Q: The target is a DUF4440 domain-containing protein from Actinomycetes, with this sequence: MTAGIDQGLDDLIKRYERAFNTNDAESMNALFVEDPVFVNFGGNLVDDRESLYRVQRFVFGSGGPLEDVSVSYTIERITHLTAGRAVIHARQRTLGADTASTDRPRKDPMEAIFMVVAELVGDEWRIRIGQNTPVA

The starting minibinder has this sequence: GEKRERLIALAAELDRVHFEAIVKDVMTDELHREIAAFFRIYWEIMSYPPEEDDPAQLDYMEREARRLIRKLREALQ

Predicted complex (target, then binder):
Amino acid sequence: MTAGIDQGLDDLIKRYERAFNTNDAESMNALFVEDPVFVNFGGNLVDDRESLYRVQRFVFGSGGPLEDVSVSYTIERITHLTAGRAVIHARQRTLGADTASTDRPRKDPMEAIFMVVAELVGDEWRIRIGQNTPVA
Amino acid sequence: GEKRERLIALAAELDRVHFEAIVKDVMTDELHREIAAFFRIYWEIMSYPPEEDDPAQLDYMEREARRLIRKLREALQ
Repeated sequence: MTAGIDQGLDDLIKRYERAFNTNDAESMNALFVEDPVFVNFGGNLVDDRESLYRVQRFVFGSGGPLEDVSVSYTIERITHLTAGRAVIHARQRTLGADTASTDRPRKDPMEAIFMVVAELVGDEWRIRIGQNTPVA
Repeated sequence: GEKRERLIALAAELDRVHFEAIVKDVMTDELHREIAAFFRIYWEIMSYPPEEDDPAQLDYMEREARRLIRKLREALQ
């Protein structure tokens, strides 16, 4: 049974979600390994932790484009590669779409599949590679 | 429509140049806030189908995107 391993991976995504929703760039960055690769929603790649942190600080910071955005991540697949490496595919959706003032269906323009290559470092899963693929 | 497609392309360009400016550490707080304000409106527009587009708003957003791209490129020089 992989329930314990899958729980650790689920916890990683939950911590990422919480950091996103609390604008906590420091906590989010800490989820990554020291030499990460991250590709954002727009296809921009960063491959060092300092640059990634700078991006996270700007997008989540005061006045930033994600400051007032909250999301949910739903894990749709976990693919185990080795005992210490797994791939997560999680669907990102924007929370609060149901608070729109109109009766018309509102499309989530930021829906994405978040792919995470997770690496076990000691007893903690960390993000080795993160990539967003927009769904639109 | 054609205005919406142009705005999407400009927003993608703005996002790329914005990302580069952040990575190269040439962002100012004021430029950051302007770009964030742009994307808040942009994502609201994109939350609805093209039939809901206001042509005057799309024209305004196109002008804003071009202005912000120019400012970012100047900062990157």

A: All structures and binding effects discussed here are predicted by computation, and none is measured experimentally.

Q: What does p.Ile22Tyr do in the binder's first helix?

A: It ranks far worse than the starting design, which remains the incumbent. Binder Ile22 rests against Arg54, Val55 and Phe58 on a target helix. With tyrosine, the binder cannot be placed reliably, so its new contacts are unknown. The long aromatic side chain may be too big for a site that suits a compact, branched one.

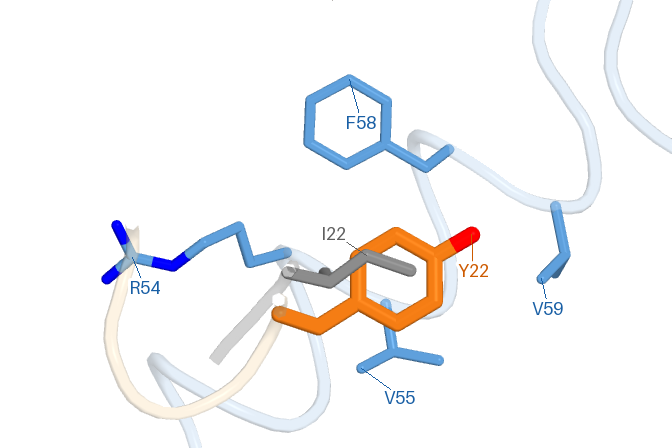
Binder p.Ile22Tyr is shown near target Arg54, Val55, Phe58 and Val59, with the old side chain gray, the new one orange and target residues blue. These views use one predicted model apiece and draw its polar contacts as dashes; the text follows the consensus of the predictions, so the two can differ.

Q: How does p.Ala36Ser fare in the second helix?

A: It ranks about the same and is not kept. Binder Ala36 lies against Gly64 and Pro65 in a target loop. Serine preserves those contacts and adds a hydrogen bond to the target's Gly63 backbone, which perhaps only repays the cost of taking the hydroxyl out of water.

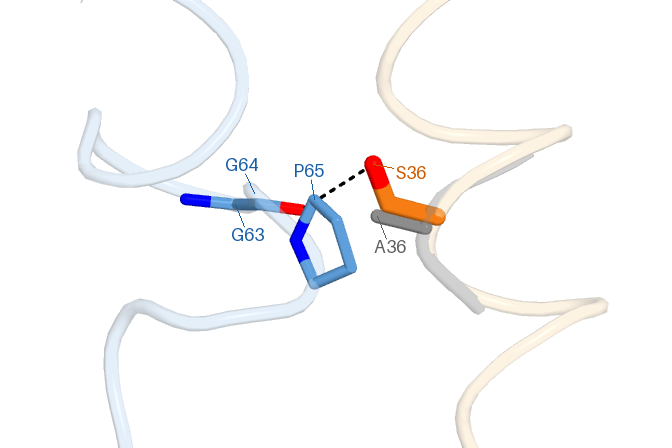
Binder p.Ala36Ser is shown beside target Gly63, Gly64 and Pro65.

Q: What about p.Ala12Leu, in the first helix?

A: The predicted effect is positive, and this design becomes the incumbent. Binder Ala12 has no lasting target contact, and leucine only grazes target Gly42. Nearby, however, binder Asp15 gains a hydrogen bond to target Asn40, and binder Arg16 meets target Asn44. The larger side chain may help indirectly, by settling this stretch of helix against the target's strands.

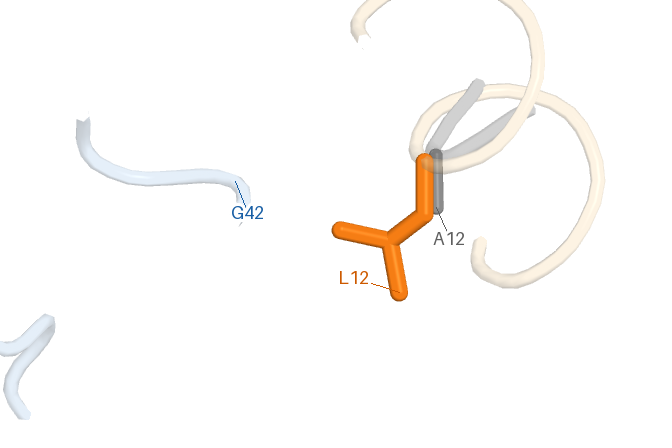
Binder p.Ala12Leu is shown with target Gly42.

Q: Back at binder position 36, what does p.Ala36Gly do?

A: It ranks higher and is carried forward with Leu12. Where alanine presses against target Gly64 and Pro65, glycine only brushes the loop from Gly63 to Pro65. Glycine usually costs helix stability, but removing the methyl group may let this helix sit more comfortably against the loop. That would fit the neutral result for serine, which frees no space.

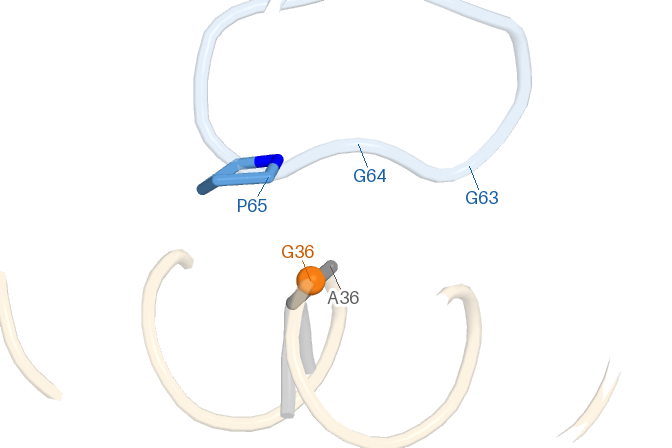
Binder p.Ala36Gly is shown beside target Gly63, Gly64 and Pro65.

Q: And p.His32Asn, a turn earlier in that helix?

A: It brings a large predicted gain and joins the incumbent. Both histidine and asparagine lie against target Phe58 and hydrogen-bond to its backbone, so the direct contacts do not explain the difference. Elsewhere, binder His18 now meets target Pro65, binder Arg33 meets target Gly63, and binder Arg40 regains a salt bridge to target Asp68 seen in the starting design. Plausibly, the smaller amide keeps the hydrogen bond while letting the surrounding surfaces close together.

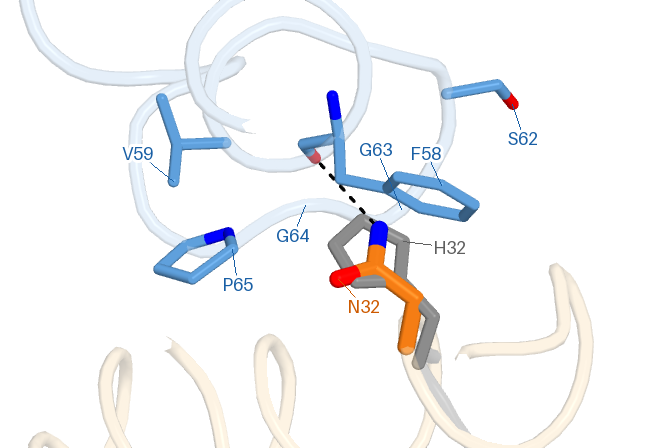
Binder p.His32Asn is shown with target Phe58, Val59 and the loop from Ser62 to Pro65.

Q: What happens with p.Met46Trp, near the end of the second helix?

A: The ranking hardly moves, so methionine stays. Binder Met46 touches target Pro109, and the broader tryptophan also reaches target Lys107. Binder Ser47 gains contact with target Arg106 and a hydrogen bond to the Lys107 backbone, while binder Tyr48 loses its hydrogen bond to Arg106. These changes may offset each other.

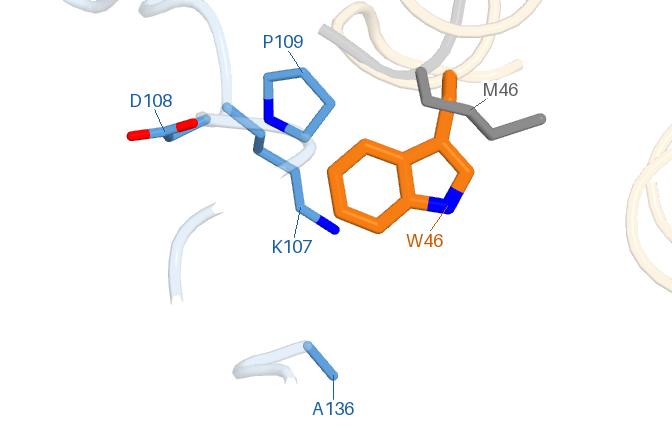
Binder p.Met46Trp is shown with target Lys107, Asp108, Pro109 and Ala136.

Q: How does p.Asp29Glu compare, at the other end of that helix?

A: It is predicted to be tolerated, but the incumbent stands. Binder Asp29 forms a salt bridge with target Arg57. Glutamate has the same charge on a longer side chain, loses that pairing and only skims target Phe58, which suggests the bridge contributes little.

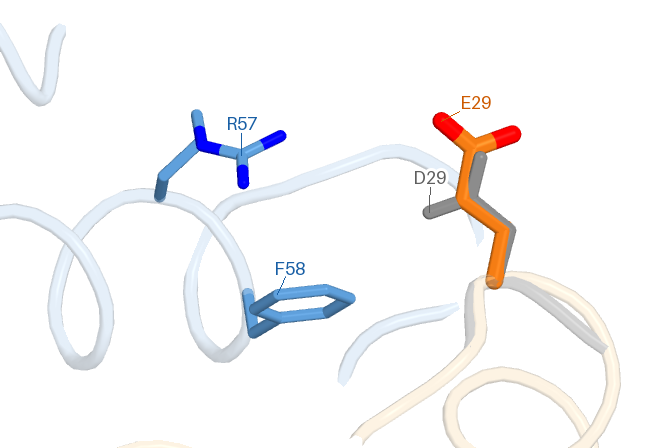
Binder p.Asp29Glu is shown with target Arg57 and Phe58.

Q: What is the effect of p.Phe39Tyr, in the middle of the second helix?

A: The predicted effect is neutral, and phenylalanine is retained. Either ring lies against target Pro65, a common pairing for proline. The added hydroxyl finds no target partner, and a contact gained between binder Ser47 and target Arg106 brings no evident benefit.

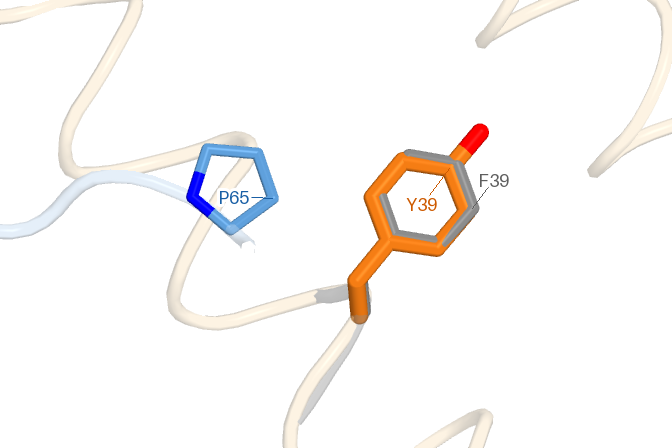
Binder p.Phe39Tyr is shown beside target Pro65.

Q: And p.Ala37Arg, in the same helix?

A: It ranks level with the incumbent and is set aside. Both alanine and arginine make only glancing contact with target Gly63, so the new charge gains no partner. The salt bridge from binder Arg40 to target Asp68 disappears without a clear penalty, suggesting it is dispensable.

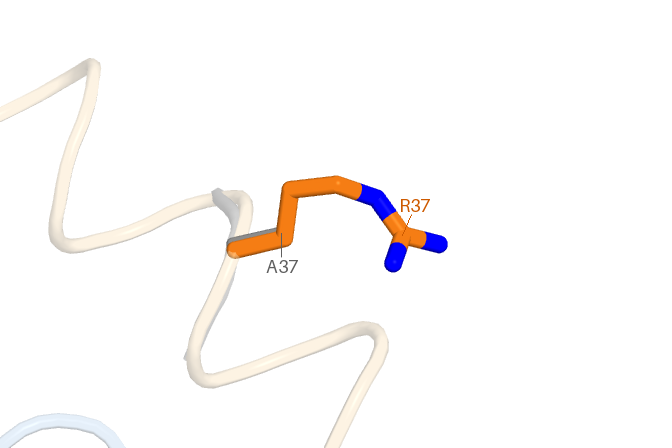
Binder p.Ala37Arg is shown with no target residue close enough to draw.

Q: What does p.Val23Ile do in the first helix?

A: There is neither a predicted gain nor a loss, so valine remains. Binder Val23 touches target Ser51 and hydrogen-bonds through its backbone to target Arg54. Isoleucine keeps both interactions and also reaches target Val46 and Val55. There seems to be room for the extra carbon, but little reward for filling it.

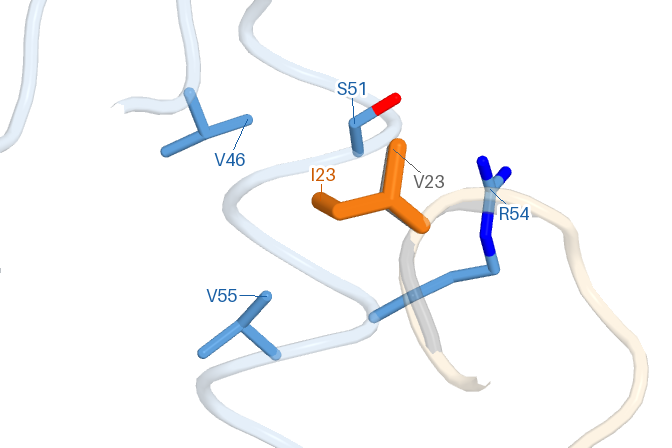
Binder p.Val23Ile is shown with target Val46, Ser51, Arg54 and Val55.

Q: How about p.Glu62Asp, in the third helix?

A: The design ranks much the same, leaving the incumbent in place. Neither acidic side chain makes a lasting contact with the target, so shortening it while keeping the charge has no obvious way to affect the interface.

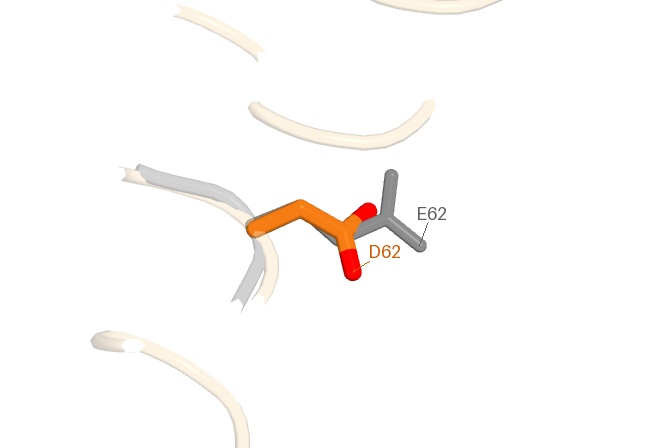
Binder p.Glu62Asp is shown with no target residue within drawing distance.

Q: What follows from p.Asp25His, in the loop after the first helix?

A: Its predicted effect is negligible, and it is not adopted. Histidine leans against target Arg54 much as aspartate does, so a negative charge seems unnecessary here. Binder Val23 loses its backbone hydrogen bond to that arginine, while binder Ser47 gains contact with target Pro109.

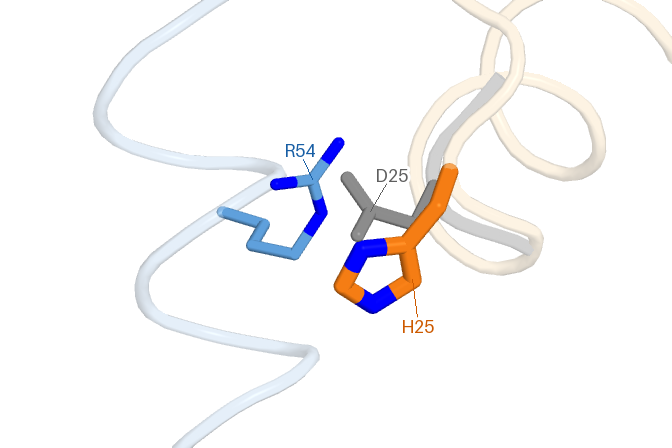
Binder p.Asp25His is shown beside target Arg54.

Q: Returning to binder position 39, how does p.Phe39Trp fare?

A: It ranks about level, so the incumbent keeps Phe39. Tryptophan rests on target Pro65 just as phenylalanine and tyrosine do. The proline apparently accepts any of these aromatic faces, with no advantage from a bigger ring.

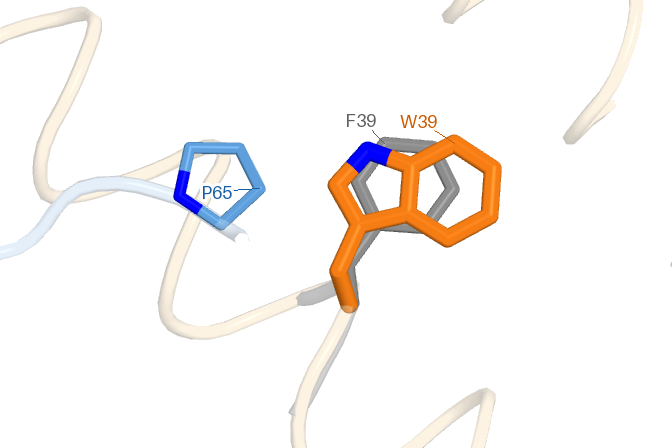
Binder p.Phe39Trp is shown beside target Pro65.

Q: And p.Met27Phe, in the loop between the first two helices?

A: This mutation is predicted to be damaging, and methionine stays. Both side chains contact target Phe58, but with phenylalanine, binder His18 loses its contact with target Pro65. Flexible methionine may mould itself around the target's ring, whereas a rigid ring may nudge the neighbouring surfaces apart.

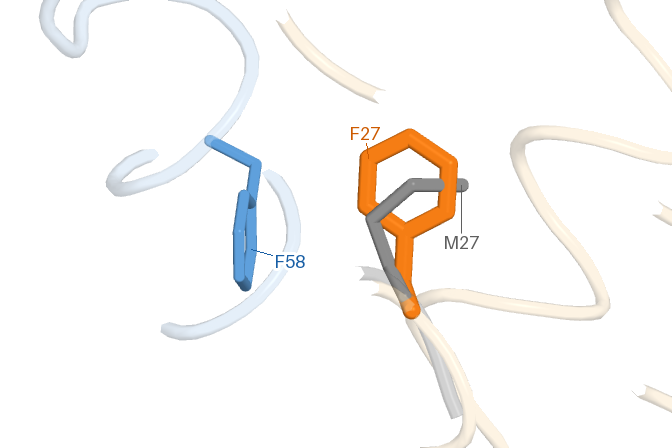
Binder p.Met27Phe is shown beside target Phe58.

Q: What does p.Glu52Gln do, in the loop after the second helix?

A: It leaves the ranking essentially unchanged and is not carried forward. Binder Glu52 forms a salt bridge with target Arg104. Neutral glutamine instead lies along that arginine and hydrogen-bonds to it, which appears to be a fair exchange.

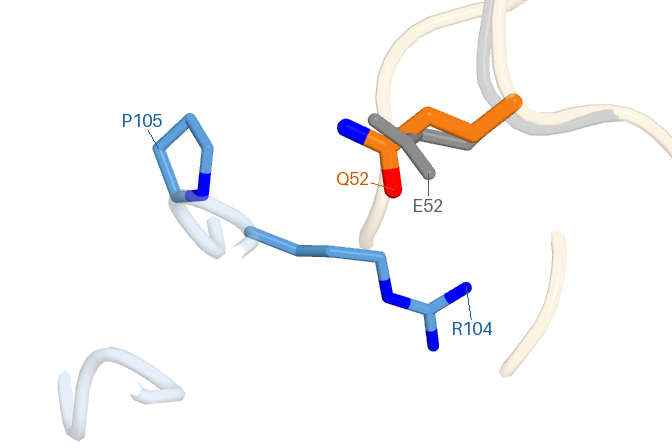
Binder p.Glu52Gln is shown with target Arg104 and Pro105.

Q: How does p.Glu44Val fare in the second helix?

A: It is predicted to be tolerated, without displacing the incumbent. Binder Glu44 forms a salt bridge with target Arg106, while the short, nonpolar valine has no lasting target contact. Binder Tyr48 also loses its hydrogen bond to Arg106, and binder Ser47 gains contact with target Pro109. The lost polar links may be worth little because water competes for them.

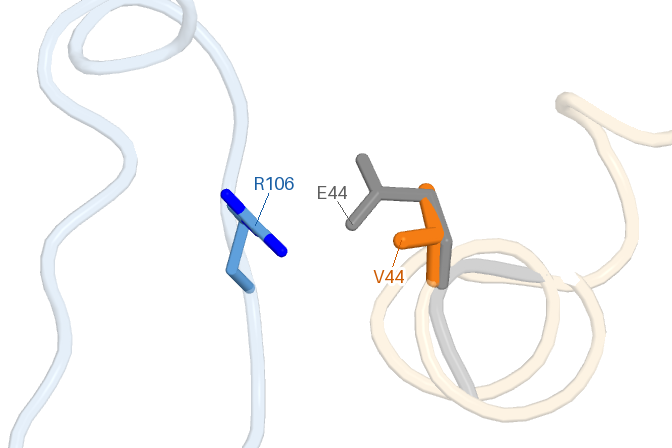
Binder p.Glu44Val is shown with target Arg106.

Q: Which design ranks best overall?

A: The one carrying p.Ala12Leu/p.His32Asn/p.Ala36Gly, which ranks far better than the start and has a confidently predicted interface. Its sequence is: GEKRERLIALALELDRVHFEAIVKDVMTDELNREIGAFFRIYWEIMSYPPEEDDPAQLDYMEREARRLIRKLREALQ

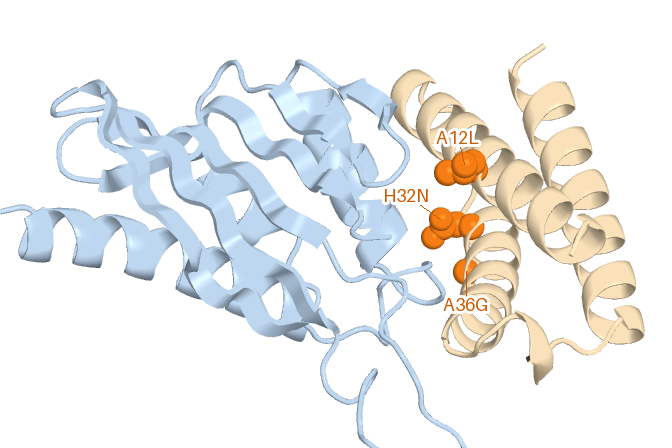
The whole final complex is shown with the target pale blue, the binder pale orange and the side chains changed by p.Ala12Leu/p.His32Asn/p.Ala36Gly as orange spheres.

Q: What does this target want from a binder?

A: The predictions favor a close hydrophobic fit around target Val55 and Phe58, supplied by the binder's compact Ile22 and flexible Met27. In the modelled complex, binder Phe19 spans the target's strands and Val55, binder Asp15 hydrogen-bonds to target Asn40 and Asn44, and binder Trp43 covers target Pro109 and Met110, though no mutation tests those binder positions.

Facing target Phe58 and the loop from Gly63 to Pro65, the predictions favor smaller residues: asparagine at binder position 32 to hold the backbone hydrogen bond, and glycine at 36. Leucine is preferred to alanine at 12, apparently for indirect reasons, and phenylalanine, tyrosine and tryptophan serve about equally at 39.

The changes to avoid are tyrosine at binder position 22 above all, and phenylalanine at 27, both of which put a rigid ring by the target's helix. Extra bulk at 23 or 46 brings no predicted gain, and the salt bridges from binder positions 29, 40, 44 and 52 each seem individually expendable. Predicted binding appears to depend more on how well the surfaces fit than on added contacts or charge pairs.